# A nanobody interface on 7-carboxy-7-deazaguanine synthase

A surface of short strands and loops, where acidic side chains lie among hydrophobic and neutral polar ones, poses a problem of balance: a binder must cover the nonpolar parts without stripping water from charges it cannot pair. Here a nanobody meets such a site on 7-carboxy-7-deazaguanine synthase. All structures and effects on binding come from a computational model's assessment of the interface, not from measurement.

Target sequence: MRYPLAPNPIFWTIQGEGHLRGQQMCFVRLAGCSVGCPGCDTDYRKQEMATPEEIAARADAIVPANARERWVWLTGGEPTDHKLPELIAALRERRFSIALATSGHREVVAEVDWLSVSPHHPEKWVQLSGSEVKIVPGLNGFGIEDFRKARPDEQTQFVYRFVQPLSIGKQEDAESLRTCLEFLRGEPEWRLSRQDHHYWNVA

Starting nanobody: EVQLVESGGGLVQPGGSLRLSCVGSGRISSSLEMGWYRQAPGQEPEFLARITDDGFTYYADSVKGRFTISRDLAKSTVYLQMDYLKPEDTAVYYCNALIPYTFKVAWGQGTQVTVSS

This is the structural model for those sequences.
């Protein structure tokens, strides 16, 4: 099986978001739909394609020899638009721990070590459990309460819950940050996540 | 397969106490989070309490101060101590668990609690 890769698809960096913030890890960025998914604007004619073994070898080659952790952060467009088991198996053969980042538009059927869910549309949010959830006020025009009305907290099960300010490009939106901070005043179970890699000027 | 079995329900007078237990099999001993819910006939399920594997607890306002969640990791068991019970606490009580790797939620079959004179 071959997977479409996003530009600059495989790199070593510092995770800037969520519970794993501050950890060094390998990002593997898949492109959206490999078969011209409706609504996808990616030009697949120019996308790099790679096998699970090629992806795993590239990820392995960039891990520093003395790295404390061997994580892959599997992300990109929407990784769950692809059949992931073969890729996950190849990565595990290279002794990686696997984190999956998804919008939660599809139920995750793959087994992973960390599941990060960041819903983009309240009515399309179906993955209601995981390691963490990150709600981004302003994303696609939705606020925090739009997501919580569609999926009340009692109907979800995540170990960690974050609100994260929207970024436009590399600039954090001030109104989104204000919304996050106001929400947190009444919600002590929730935490703030920021896209700190933007401030660190890393890949 | 992961299974959860609740016990400790029964009939109790108002003001009384009960301790519910939920024993898990399979991967439950490594569950990421466990919780308690209840459902009265004709009502939506109501969240009561949850506990993470590192001991963080959270309670619904309706039971805060009266109910206490705890767990024994060695026995793969979660408990719900219920004090100062009221007739409105009458319901079927369910436990659940968040399972690592699959991130599926497993549910027990429930235990009846009836608070009545």
């Amino acid at each position: 099986m071959r997977y479409p890769l996003a530009p600059n698809p495989i790199f070593w960096t510092i995770q800037g978001e969520g519970h794993l913030r501050g950890q060094q890890m390998c990002f593997v960025r898949l492109a959206g739909c490999s078969v011209g998914c409706p609504g996808c604007d990616t030009d697949y004619r120019k996308q790099e394609m790679a096998t699970p073994e090629e992806i795993a070898a590239r990820a392995d080659a960039i891990v520093p020899a003395n790295a404390r952790e061997r994580w892959v952060w599997l992300t990109g467009g929407e990784p769950t638009d692809h059949k992931l088991p073969e890729l996950i198996a190849a990565l595990r053969e290279r002794r990686f721990s696997i984190a999956l980042a998804t919008s939660g538009h599809r139920e995750v059927v793959a087994e992973v070590d960390w599941l990060s869910v960041s819903p983009h549309h309240p009515e399309k949010w179906v993955q209601l459990s995981g390691s963490e959830v990150k709600i981004v006020p302003g994303l696609n025009g939705f606020g925090i309460e739009d997501f919580r009305k569609a999926r009340p907290d009692e109907q979800t099960q995540f170990v960690y819950r974050f609100v994260q300010p929207l970024s436009i490009g590399k600039q954090e939106d001030a109104e989104s940050l204000r919304t996050c901070l106001e929400f947190l005043r009444g919600e002590p179970e929730w935490r703030l996540s920021r896209q700190d890699h933007h401030y660190w000027n890393v890949a | 397969e992961v299974q959860l079995v609740e016990s400790g329900g029964g009939l109790v007078q108002p003001g009384g106490s009960l301790r519910l237990s939920c024993v898990g099999s399979g991967r439950i001993s490594s569950s990421l989070e466990m919780g308690w819910y209840r459902q009265a006939p004709g009502q939506e399920p109501e969240f009561l309490a949850r506990i993470t594997d590192d001991g963080f607890t959270y309670y619904a306002d309706s039971v805060k101060g009266r109910f206490t969640i705890s767990r024994d990791l060695a026995k793969s068991t979660v408990y719900l101590q219920m004090d100062y019970l009221k007739p409105e606490d009458t319901a079927v009580y369910y436990c659940n668990a968040l399972i690592p790797y699959t991130f599926k939620v497993a549910w027990g079959q429930g235990t009846q609690v009836t608070v009545s004179s």

Numbering is sequential along each chain and follows no antibody scheme. Each mutant is built on and compared with the running best, initially the starting nanobody.

## The CDR3 loop and the base of CDR2

The first mutant combines R27P, E33R and F103P, and is expected to hurt binding severely. In the starting design, R27 of CDR1 forms a salt bridge with target E111, and E33 grazes target residues 157–159. F103 of CDR3 nestles among target V112, D113, W114, L115, G130 and S131, with a backbone hydrogen bond to S129. Proline lacks both an aromatic ring and a backbone NH, but the mutant has no reliable modelled pose, and no mutation can be blamed alone.

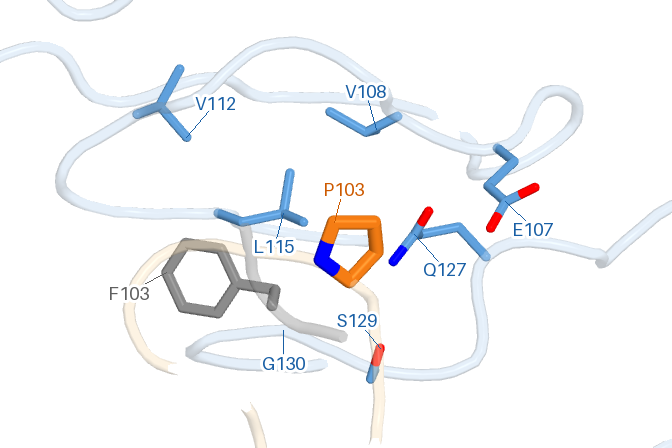
F103P overlaid on the earlier pose near target V112, L115 and S129, with the old side chain gray, the new one orange and target residues blue. Only one of the repeated predictions is pictured each time, with dashes for its possible hydrogen bonds; a bond that most other predictions lack is treated as absent in the text.

R50N, alone in CDR2, is also expected to hurt greatly. The arginine bridges to target E189, despite lying near the like charge of target R161. With asparagine the complex cannot be placed confidently, suggesting that this position needs reach, positive charge or both.

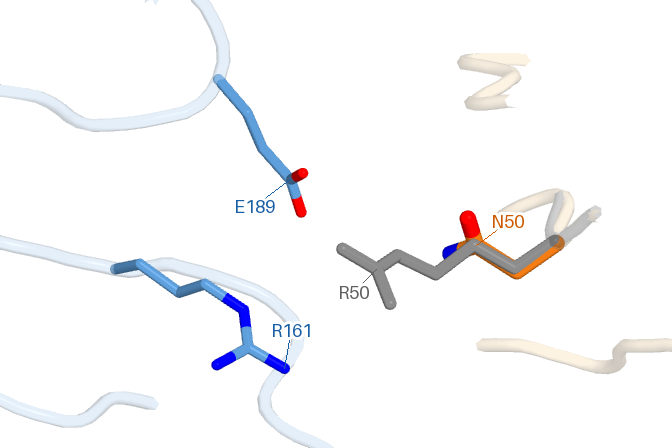
R50N overlaid on the earlier pose, beside target R161 and E189.

Together, L32F, Y101F and F103L are expected to hurt badly. Binder L32 originally rests on target V159, while Y101 lies against target E111 and D113 and pairs its backbone with V112. All the replacements are hydrophobic, yet the pose becomes uncertain, so shape may matter as well.

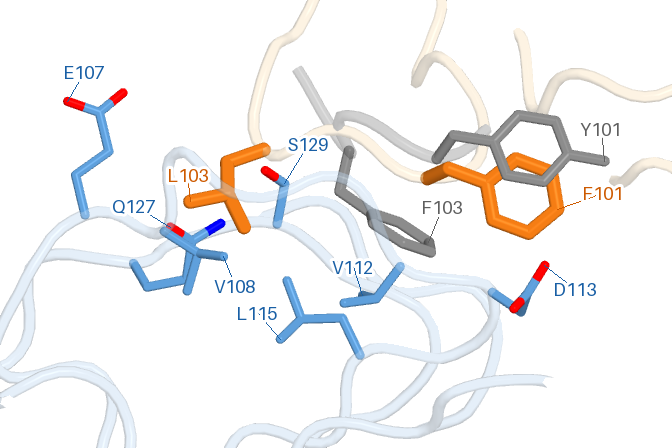
F103L and Y101F on the earlier pose, with target V112, D113 and L115.

The mutant T52Y, T102K, F103Y is expected to hurt binding sharply. It enlarges binder T52, which skims target V159, and T102, which lies against target E111. It also adds a hydroxyl to the closely surrounded ring at 103. Crowding is plausible, though no dependable pose emerges to show it.

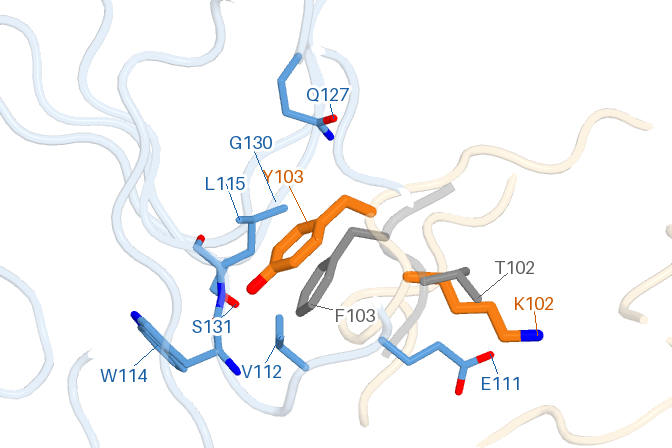
F103Y and T102K on the earlier pose, with target E111, W114 and L115.

L98E by itself is expected to hurt greatly. This CDR3 leucine lies against target Q157, and with glutamate the binding arrangement is unresolved. A likely reason is the cost of partly burying a charge without a partner.

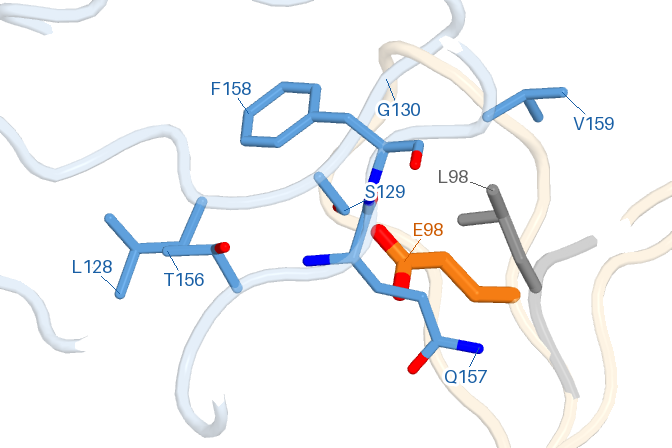
L98E on the earlier pose, among target S129, G130, Q157 and V159.

## The surface around target Q157, V159 and E189

I28F, D53F and Y58K are expected to help greatly, and all three pass into the running best. In CDR2, K58 replaces tyrosine packing against target E189 with a salt bridge. F53 reaches target V159, whereas the aspartate had no steady partner, and binder L32 loosens its contact with that valine. Position 28 makes no lasting contact before or after. The CDR2 mutations are the likelier contributors, although neither is isolated.

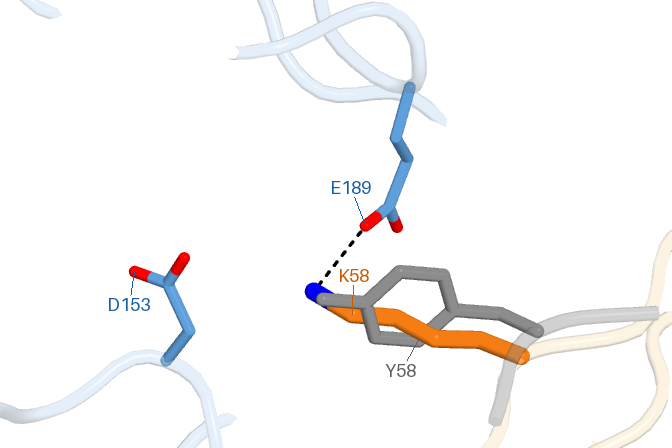
Y58K with target D153 and E189.

On this background, L32E, E33R and N96H are expected to hurt severely. Binder R33 trades a hydrogen bond to target Q157 for bonds to the backbone of F158 and V159 and a bridge to E189, while binder K58 gains a bridge to target E154. However, R33 approaches target R161, H96 loses the asparagine's bond to Q157, and charged E32 takes over from F53 against V159. Repulsion and poorer hydrophobic cover may outweigh the added polar contacts.

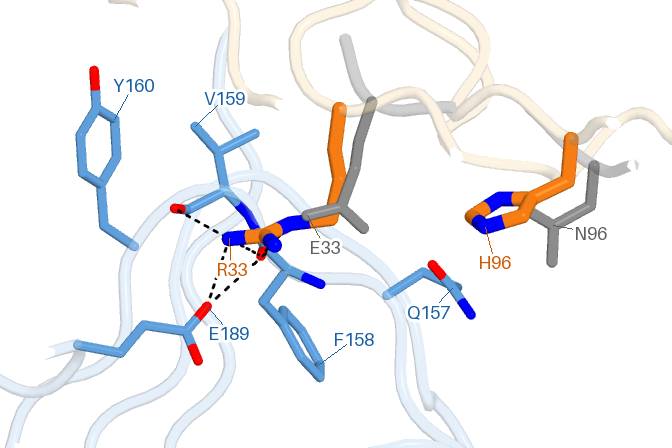
E33R and N96H with target Q157, F158, V159 and E189.

The combination E33D, D54N, N96I is expected to hurt badly. Binder E33 and N96 both hydrogen-bond to target Q157 in the running best, and D54 brushes target Y160. Shortening one partner of Q157 while making the other nonpolar could leave its amide unsatisfied, but the mutant's pose is too uncertain to tell.

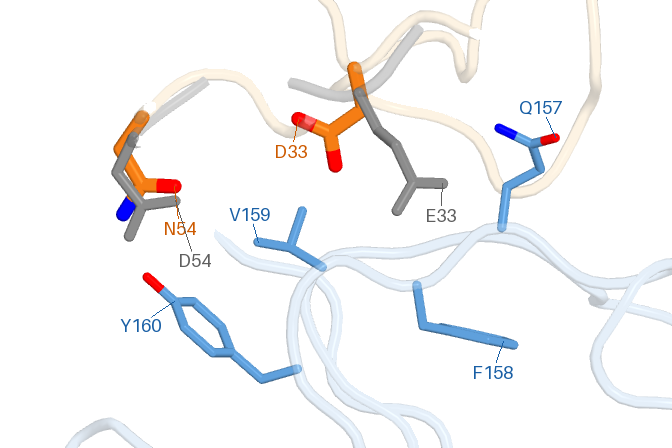
E33D and D54N on the earlier pose, with target Q157 through Y160.

L98N is expected to hurt. The leucine touches the target only lightly in this background, whereas asparagine meets target Q157 and hydrogen-bonds to the backbone of G130 and Q157. Binder L32 regains target V159, but E33 loses its bond to Q157. As with glutamate, a polar group here may not repay the cost of leaving water.

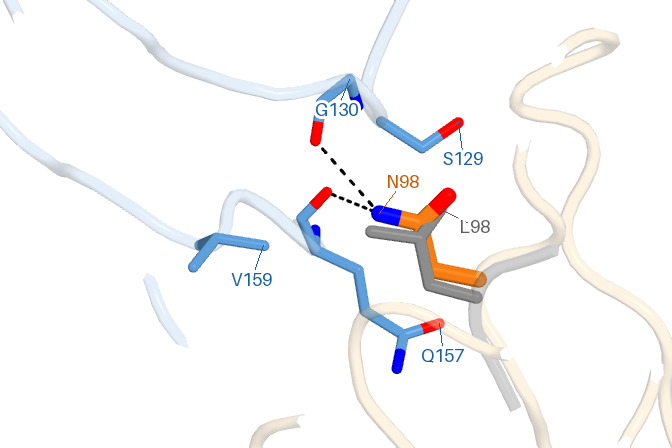
L98N with target S129, G130, Q157 and V159.

E33L is expected to help, and is carried forward. This CDR1 position exchanges its hydrogen bond to target Q157 for packing against Q157 and F158. Binder L32 returns to target V159, while N96 also gives up its bond to Q157. Nonpolar cover apparently suits this spot better than a hydrogen-bonded carboxylate.

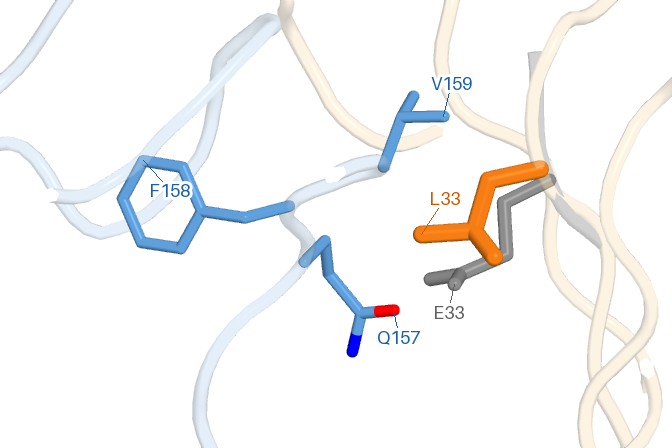
E33L with target Q157, F158 and V159.

## Contacts across the three CDRs

Introducing L32Y, F103T and K104N is expected to hurt greatly. Binder K104 only skims target E107 and S129, and L32 rests on target V159, whereas F103 is extensively engaged. Threonine probably cannot fill the ring's space, but the mutations come together and give no trustworthy pose.

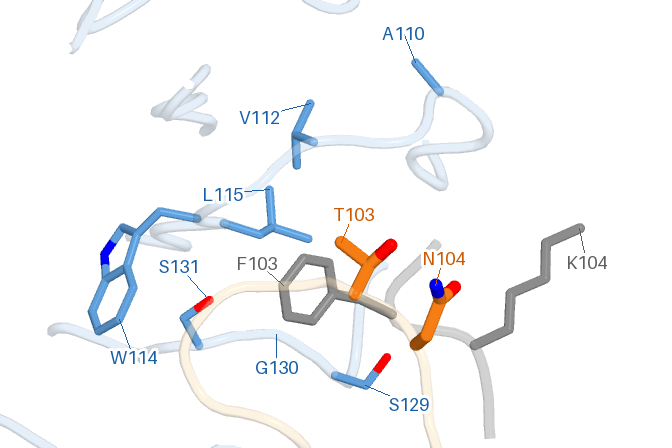
F103T and K104N on the earlier pose, with target V112, W114, L115 and S129.

R50K, T57I and I99L are expected to help, and join the running best. Lysine, unlike asparagine, preserves the positive charge and the bridge to target E189, still near R161. Neither I57 nor L99 steadily touches the target. Elsewhere, binder T52 settles against target V159, D54 hydrogen-bonds to Y160 and L98 closes on Q157, while L32 and L33 ease away from V159 and F158, respectively. The benefit may reflect a small repositioning of the interface.

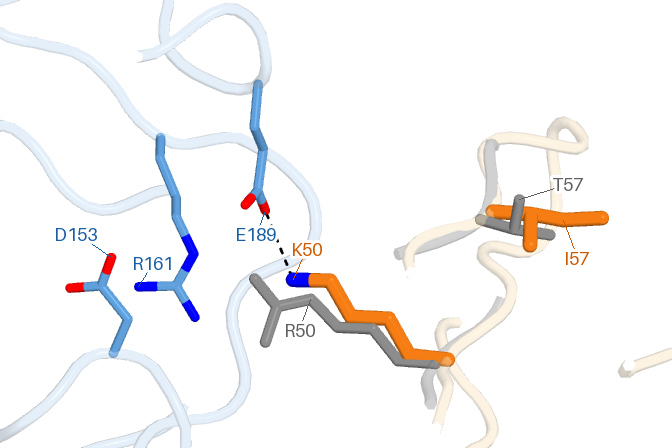
R50K and T57I with target D153, R161 and E189.

L32E is expected to make little difference, and is not kept. Either side chain merely grazes target V159. Binder R27 gains a bridge to target E111 and L33 regains F158, while L98 loosens from Q157 and Y101 from D113. Position 32 appears peripheral in this background.

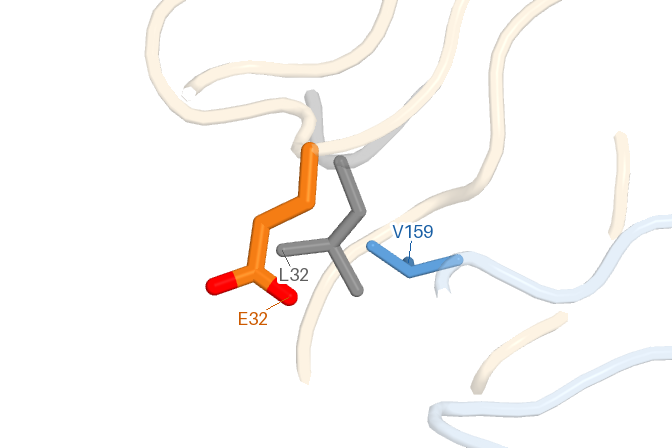
L32E beside target V159.

F53W, L98V and V105Y together are expected to hurt severely. Binder W53 still meets target V159, V98 and Y105 both retain contact with target Q157, and Y105 also reaches S129. The contacts do not explain this result.

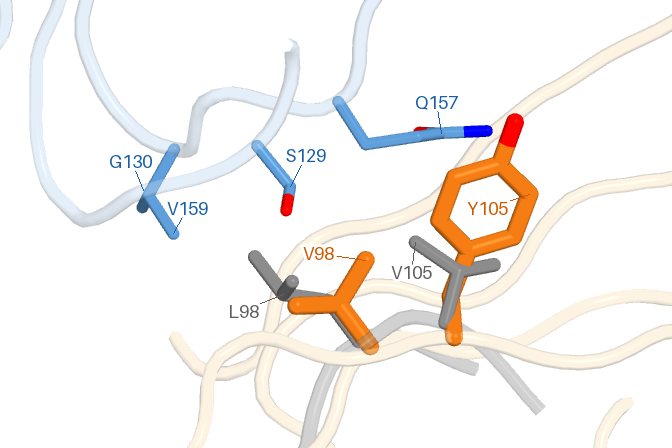
V105Y and L98V with target S129, G130, Q157 and V159.

With F53N, N96L and Y101K, binding is expected to stay about the same, and the running best stands. Binder N53 largely releases target V159, and L96 takes over from L33 against target Q157. K101 keeps the backbone bond to target V112 and the packing against E111, and gains a bridge to D113 while approaching the positive target R92. Gains and losses may cancel.

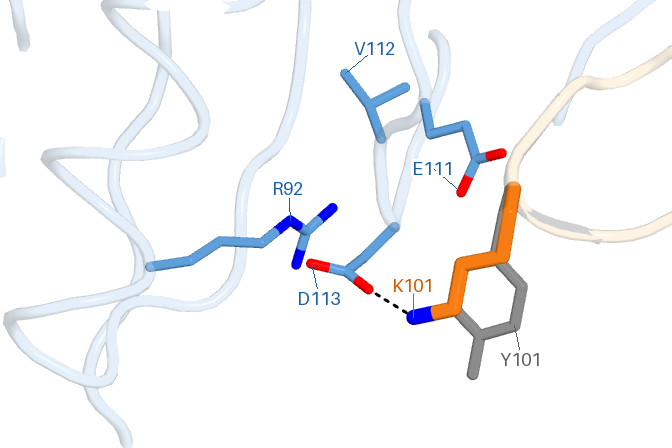
Y101K with target R92, E111, V112 and D113.

The mutant L98F, Y101N, F103L is expected to hurt greatly. Binder F98 shifts from target Q157 to S129 and G130, and N101 loses the backbone bond to target V112. L103 keeps target V112, L115 and the bond to S129, but gives up D113, W114, G130 and S131. Binder T52, D54 and T102 lose their contacts too, suggesting that a disturbed CDR3 also unsettles CDR2.

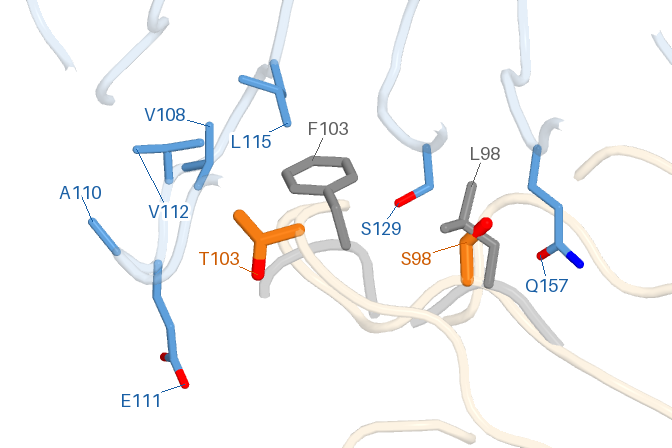
F103T and L98S on the earlier pose, with target V112, L115, S129 and Q157.



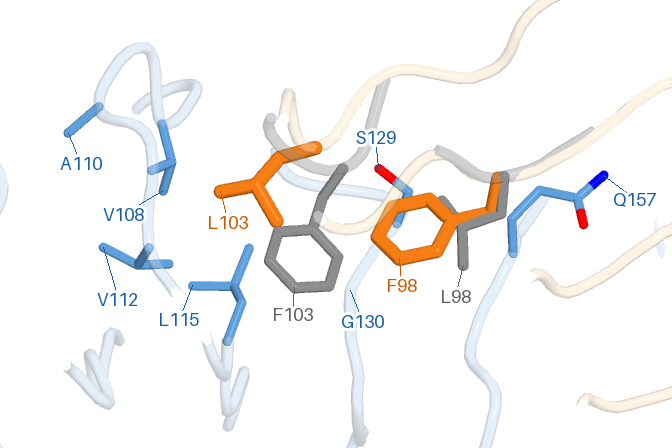
F103L and L98F with target V112, L115, S129, G130 and Q157.

In the order of testing, that mutant is preceded by L98S, F103T and V105T, built on the same running best and likewise expected to hurt badly. Binder L98 and V105 normally lie against target Q157, and F103 against target V112, W114 and L115. Hydroxyl-bearing side chains at all three positions probably remove too much nonpolar surface, and no reliable pose results.

## The assembled interface

The best design overall carries I28F, E33L, R50K, D53F, T57I, Y58K and I99L. It has a confidently modelled interface and is predicted to bind far better than the starting nanobody.

Final sequence: EVQLVESGGGLVQPGGSLRLSCVGSGRFSSSLLMGWYRQAPGQEPEFLAKITFDGFIKYADSVKGRFTISRDLAKSTVYLQMDYLKPEDTAVYYCNALLPYTFKVAWGQGTQVTVSS

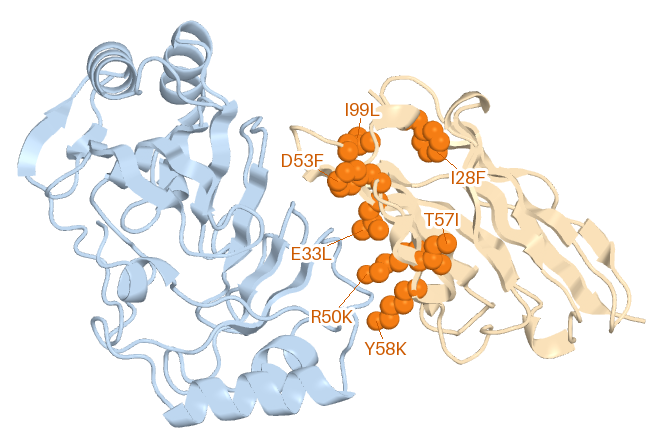
The final complex, with the target pale blue, the binder pale orange and side chains that differ from the start as orange spheres.

The predictions favor a CDR3 with phenylalanine at 103, set among target V112, W114 and L115, and a residue at 101 that preserves backbone pairing with V112, as tyrosine and lysine do. Every mutant replacing F103 fares poorly, although none changes it alone. Around target Q157, they favor leucine at binder positions 33 and 98, alongside V105. Target E189 is best met by long, positive side chains at binder positions 50 and 58. Binder T52 and F53 cover target V159, D54 bonds to target Y160, and framework Y37 and F47 engage target E154.

The predictions argue against a short neutral residue at binder position 50, a polar or charged one at 98, and, less certainly, any replacement of F103. Extra hydrogen bonds and salt bridges are not enough to justify a mutation, particularly when they displace nonpolar packing around target Q157 and V159.